# Reading mutations in a minibinder against ribosome-binding factor A

The target is ribosome-binding factor A from Eggerthellaceae: MKKTNRKVDEQAKVEISNILMFEVSDPRLQFVTITGCKVSFDRAYAEVFYTTTPDNYADAEIALGKAKGHIRSVMARNLDWKKAPELRFRLDETIDNAVRIENQIESERERFGYDSEESEEGEL

The starting binder is: SILAEMRRAVKSIFRDIINEMKRLAKKAEDDDEEYLKKYNEPLYELFIALQALLNAIRAAEEKEAQ

Computed backbone of the complex, before any changes:
Amino acid sequence: MKKTNRKVDEQAKVEISNILMFEVSDPRLQFVTITGCKVSFDRAYAEVFYTTTPDNYADAEIALGKAKGHIRSVMARNLDWKKAPELRFRLDETIDNAVRIENQIESERERFGYDSEESEEGEL
Amino acid sequence: SILAEMRRAVKSIFRDIINEMKRLAKKAEDDDEEYLKKYNEPLYELFIALQALLNAIRAAEEKEAQ
């Protein structure tokens, strides 16, 4: 398996988090939490997973796009990396199990529970 | 102001947490996922909680400035 460098991924996650907190002043980035990072073996790119508050998704995406060149440069310098990976910010599905369960519940509710929710017709 | 002092104190704690996470990650072997989960994950959860606190302090500072 080629996914053996969890140390590099963790170092990138921690350093990007540091940069967002202390090296960037954009208020739209204050609510961004980095949840994971996966650096390609050749360090050409890094997928950076994040979460934010529901009312900040659009703003966070824009702000990250504007800041990623700066974040990339600072991170590579601070980690003493010879190559600065291109950062690809992705919204993290940190609730993957919860999303899967919620989708199943909602599907079942539409078949079994939604009829009881229309109480005007059936239930008082 | 006290809100500014609180903000600076919380940021100092953030920096300490980040430095410890960096130290622990540097000590990890390349694929030691169990080590990272045991030692870094608790600090990361604390980091997330402090982000919420910092954001509340900043919101209070913004109201005070109005």

All structures and binding effects here come from computation, not from measurement.

## The facing sides of the binder's two helices

If the binder mutation A25L is made, does binding to the target suffer?

Prediction: No, it improves. A25, near the end of helix 1, only grazes target K7, E10 and Q11. Leucine settles against target E10, Q11 and V14, probably filling space that a methyl group leaves open. The mutant becomes the running best, despite losing hydrogen bonds from binder Q51 to target T33 and from binder R58 to target Q30.

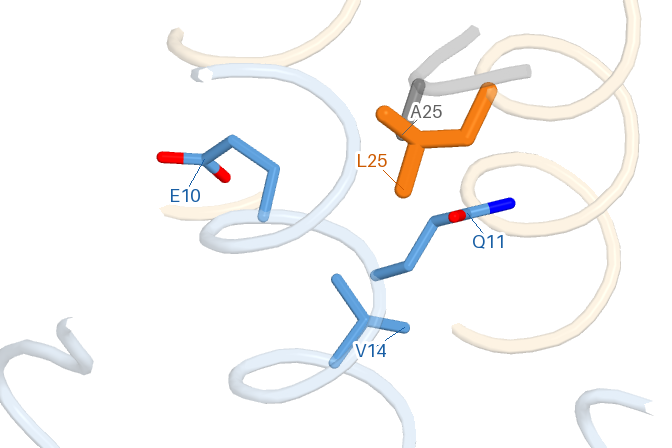
A25L is shown beside target E10, Q11 and V14, with the old side chain gray, the new one orange and target residues blue. Only one of the repeated predictions is pictured each time, with dashes for its possible hydrogen bonds; the description keeps to bonds found in a majority of the models.

Which label fits I48L: beneficial, detrimental or neutral?

Prediction: Neutral. I48, in helix 2, lightly brushes target T33, and leucine does the same to target T33 and I34. Neither isomer engages firmly, which may be why the swap matters little. The running best is unchanged.

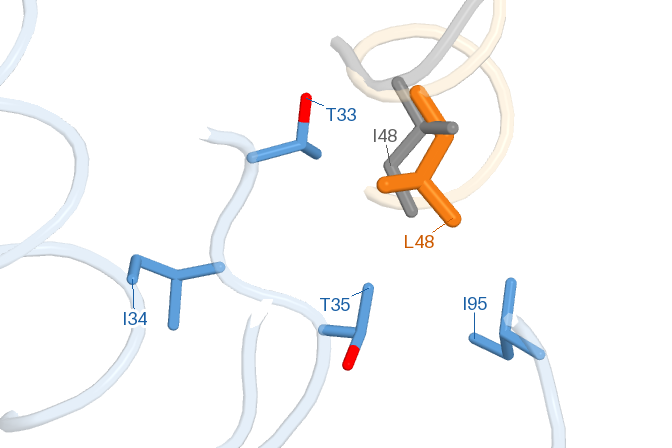
I48L is shown with target T33, I34, T35 and I95.

Does N40V+I48L+Q51K improve binding to the target?

Prediction: Yes, by a large margin. All three sites lie in helix 2. V40 gives up the asparagine's hydrogen bond to target E10, and L48 remains peripheral. Q51 rests against target T33 and hydrogen-bonds to the backbone of target Q30. Lysine keeps these contacts and adds packing against target M21 and a hydrogen bond to the backbone of target V32.

A long aliphatic stem ending in an ammonium group suits a nonpolar patch bordered by backbone carbonyls. K51 is therefore a plausible source of the gain, though this mutant does not isolate it. All three mutations join the running best.

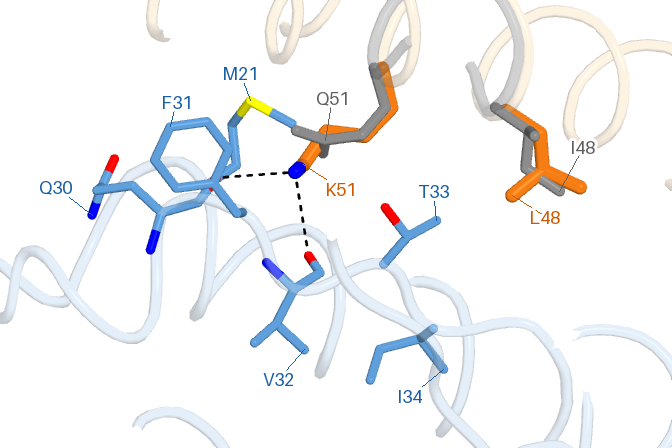
Q51K and I48L are shown with target M21, Q30, F31, V32, T33 and I34.

## The binder's loop and the helices on either side

Is D30W a neutral change as far as binding goes?

Prediction: Yes, neutral. In the loop, D30 lies against target N5, whereas tryptophan meets target K3 and T4. The large ring seems only to trade one contact near the target's N-terminus for another, and it is not kept.

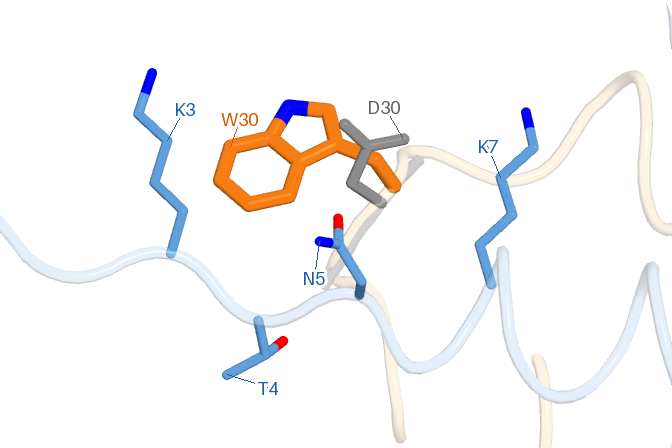
D30W is shown with target K3, T4, N5 and K7.

Suppose M21L+L36K+K51Y is present. Does the design become a poorer binder?

Prediction: Yes, a much poorer one. In helix 1, L21 preserves the methionine's contact with target V14. In helix 2, position 36 moves from target R6 to target N5, and nearby binder E33 loses its salt bridge with R6. Y51 still lies against target M21 and T33 and bonds to the V32 backbone, but loses the hydrogen bond to target Q30.

Both a new positive charge near R6 and the removal of the ammonium group at position 51 could hurt, and their effects cannot be separated here. The mutant is set aside.

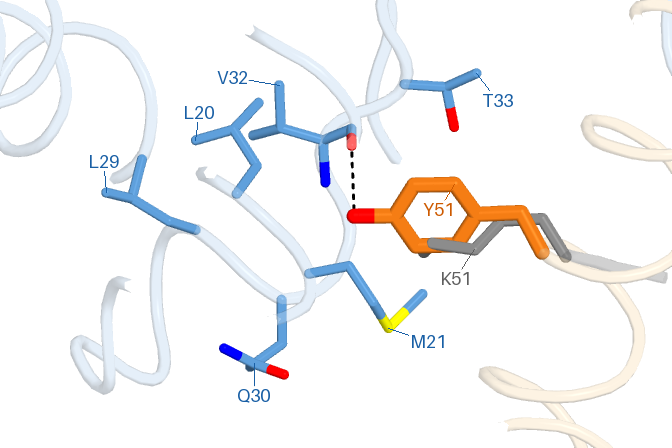
K51Y is shown with target L20, M21, L29, Q30, V32 and T33, with the old binder laid onto the new pose.

If E29D+E33S+L48V is made, does binding suffer?

Prediction: Yes, it does. Loop position 29 only skims target K7 with either acid, and V48 sits more firmly against target T33 than leucine does. At the start of helix 2, however, serine has neither the reach nor the charge to keep E33's salt bridge with target R6. That loss is a likely contributor, although binder R58 also loses its hydrogen bond to target Q30, and binder E62 its contact with target F31. None of the mutations is kept.

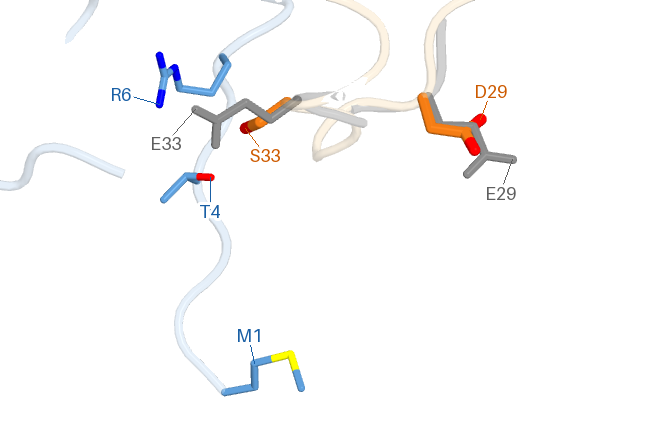
E33S and E29D are shown with target M1, T4 and R6.

## The target's strand and neighboring helices

Is A59E best labelled beneficial, detrimental or neutral?

Prediction: Neutral. A59, late in helix 2, scarcely reaches target F31. Glutamate lies against that ring but also brings its negative charge near target D55, so the two effects may cancel. The running best keeps alanine.

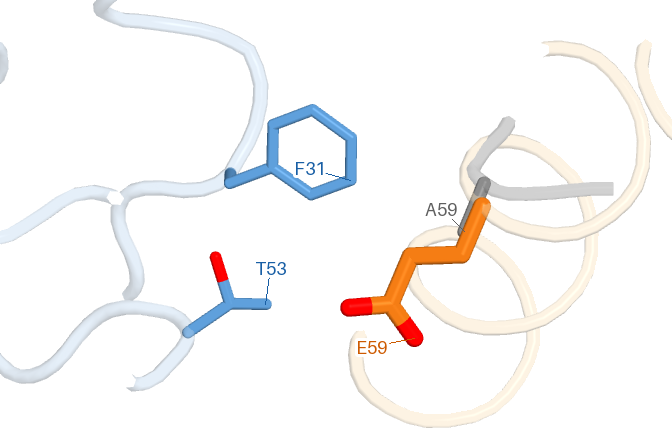
A59E is shown with target F31 and T53.

Does K51L improve binding to the target?

Prediction: No, it makes binding far worse. Leucine still touches target T33, but it loses target M21 and has no side-chain donor for the backbones of target Q30 and V32. Binder E33 and E62 also lose packing against target R6 and F31, respectively. This single mutation isolates the value of K51 and suggests that the site needs length and a hydrogen-bonding tip as well as nonpolar surface. Lysine stays.

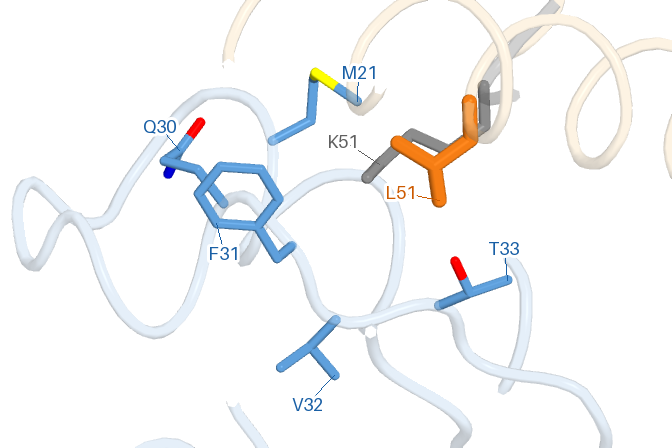
K51L is shown with target M21, Q30, F31, V32 and T33.

Is M21K+Y44H+E62F neutral for binding?

Prediction: No, it is detrimental. Binder positions 21 and 62 still touch target V14 and F31, respectively. Y44, in helix 2, lies across target K13 and V14 and hydrogen-bonds to target S17 and the I34 backbone. The shorter histidine packs and bonds only with K13. Losing the tyrosine's network may explain the decline, as may placing a charged lysine beside nonpolar V14. The running best stands.

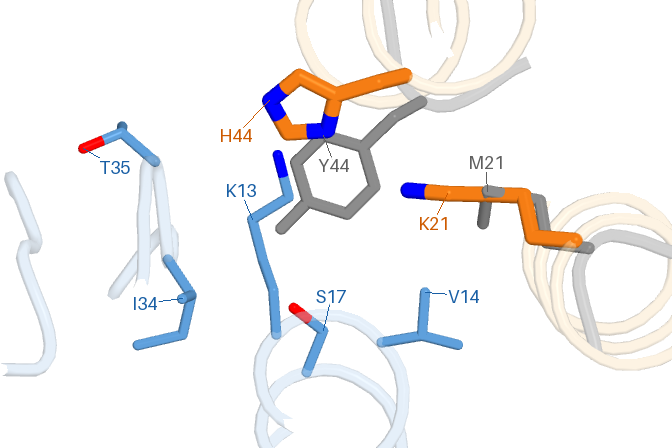
Y44H and M21K are shown with target K13, V14, S17, I34 and T35.

Suppose the binder carries L24I+P42A+Y44F. Does it bind more poorly?

Prediction: Yes, more poorly. Positions 24, in helix 1, and 42, in helix 2, make no lasting target contact before or after. F44 keeps a ring against target K13, but without the hydroxyl it loses the hydrogen bonds to target S17 and I34, and contact with V14 also goes. This points to the tyrosine hydroxyl, although the other mutations could act through the binder's fold. The mutant is not carried forward.

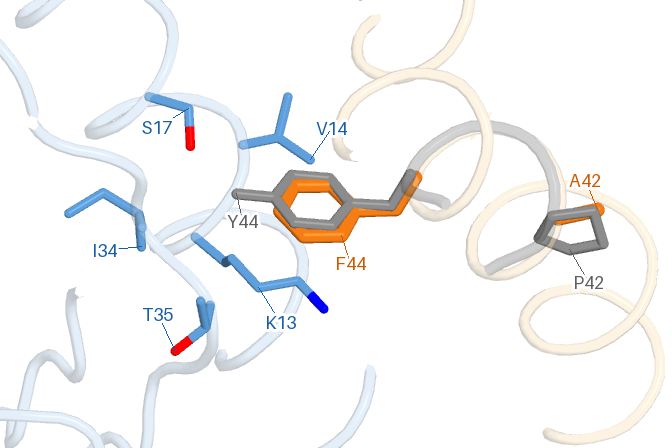
Y44F and P42A are shown with target K13, V14, S17, I34 and T35.

If F47L is made, does binding to the target suffer?

Prediction: No, it actually improves. F47, in helix 2, presses against target S17 and M21, while leucine has no persistent target contact. Meanwhile, binder K11 gains contact with target M21, and binder I18 with target V14. The contacts at position 47 do not explain the gain, but removing the bulky ring may let helix 1 settle more closely. F47L joins the running best.

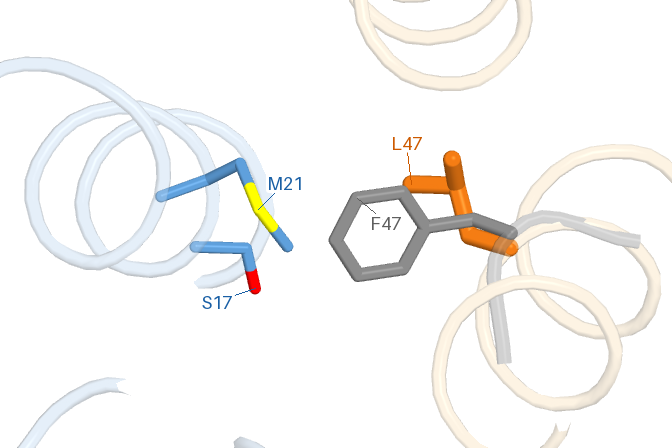
F47L is shown with target S17 and M21.

## Binder helix 1 and the adjoining loop

Which label suits K11R+F14M+E29G: beneficial, detrimental or neutral?

Prediction: Neutral. In helix 1, K11 and F14 each touch target M21 and F22. R11 keeps contact with F22 and hydrogen-bonds to the backbone of target M21, while M14 retains only target M21. Loop position 29 remains marginal to target K7. The gains and losses appear to balance, and the running best is unchanged.

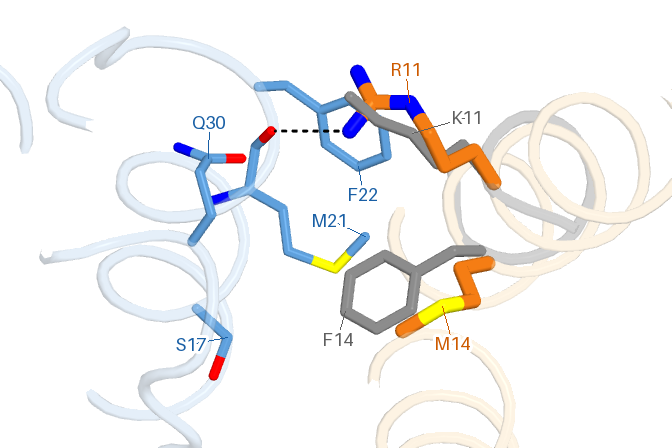
K11R and F14M are shown with target S17, M21, F22 and Q30.

Does M21W+K22S+E62N improve binding?

Prediction: No, it makes binding much worse. In helix 1, W21 extends the contact with target V14 to K13, and S22 gives up the salt bridge with target E15. In helix 2, N62 largely withdraws from target F31. Binder Y44 also loses its contact with target V14 and its hydrogen bond to target S17. The tryptophan may be crowding the tyrosine, but no single mutation can be blamed, and none is kept.

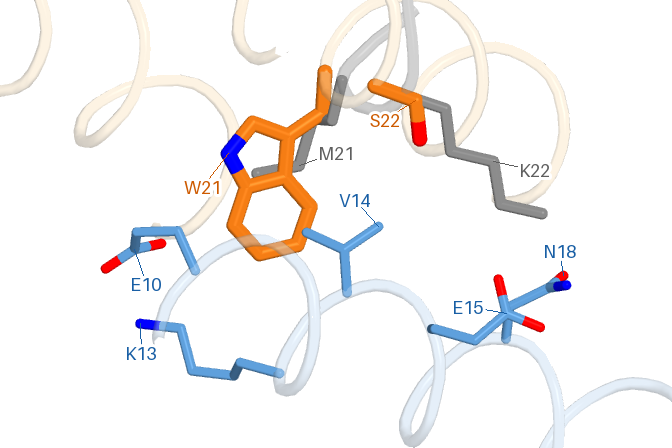
M21W and K22S are shown with target E10, K13, V14, E15 and N18.

Is K26P a neutral change for binding?

Prediction: Yes, neutral. At the end of helix 1, K26 hardly meets target K7. With proline, position 26 makes a backbone hydrogen bond to K7 while binder L25 loses its own, so the bond seems simply to move along by one residue. The running best keeps lysine.

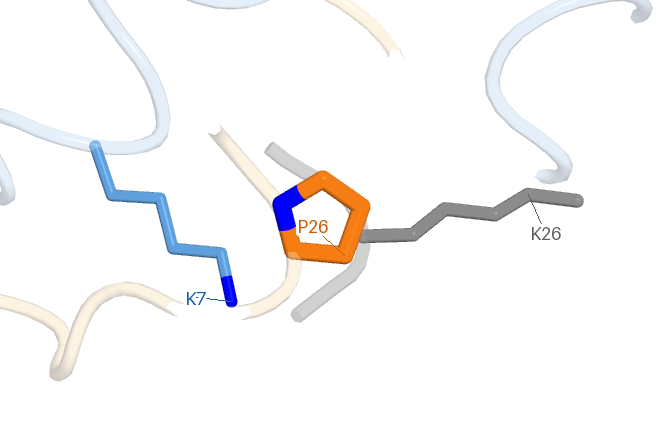
K26P is shown with target K7.

Suppose E29M is present. Is the result a poorer binder?

Prediction: No, it is about as good as before. Both side chains only graze target K7 from the loop, so methionine probably has little surface to bury. The mutation is not adopted.

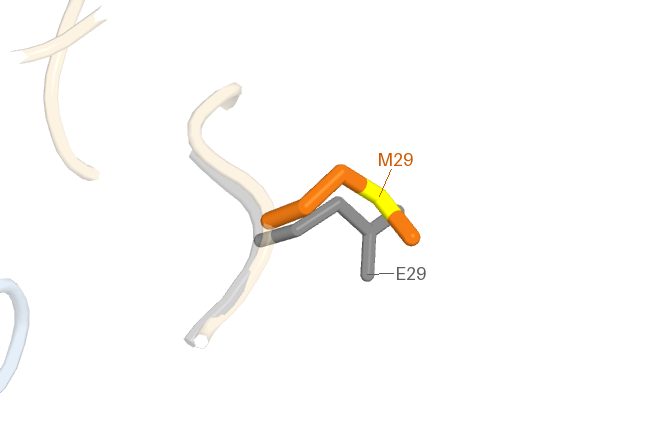
E29M is shown with no target residue close enough to be drawn.

If K22D is made, does binding suffer?

Prediction: No, it holds steady. K22, in helix 1, forms a salt bridge with target E15, and aspartate puts a like charge there instead. The contacts do not explain this tolerance, though water may screen the pair. K22 stays in the running best.

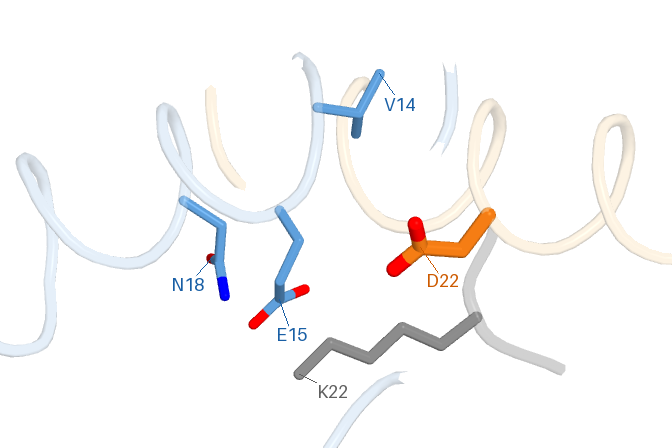
K22D is shown with target V14, E15 and N18.

## The whole interface

The best design overall carries A25L+N40V+F47L+I48L+Q51K and is predicted to bind far better than the start, with a confidently modelled interface.

Its sequence is: SILAEMRRAVKSIFRDIINEMKRLLKKAEDDDEEYLKKYVEPLYELLLALKALLNAIRAAEEKEAQ

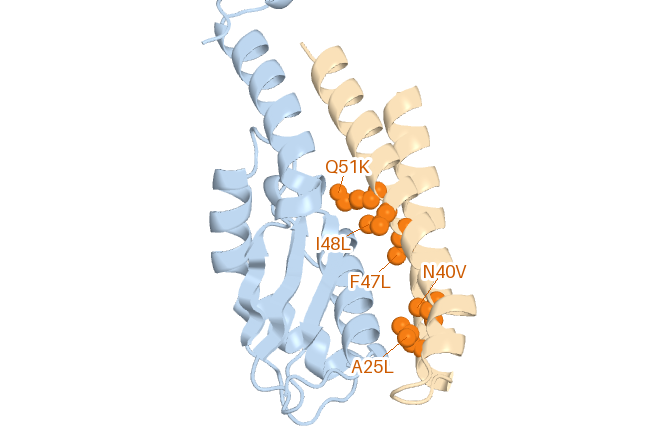
The final complex is shown with the target pale blue, the binder pale orange and the side chains that differ from the start as orange spheres.

The predictions most clearly favor lysine at binder position 51, where it spans target M21 and T33 and bonds to the backbones of target Q30 and V32. They favor leucine over alanine at position 25, against target E10, Q11 and V14, and leucine over phenylalanine at position 47. Less directly, the combined mutants support tyrosine at 44 to reach target S17 and I34, glutamate at 33 to pair with target R6, and a moderately sized nonpolar residue at 21 against target V14. Binder K11, F14 and R15 cover target F22, while binder N55, R58 and E62 meet target F31.

The predictions argue against a purely nonpolar side chain at binder position 51 and, less certainly, against tyrosine there, losing the hydroxyl at 44, serine at 33, lysine at 36, or charge or great bulk at 21. The single mutations at binder positions 22, 26, 29, 30, 48 and 59 leave predicted binding about the same, so these sites appear to allow more freedom.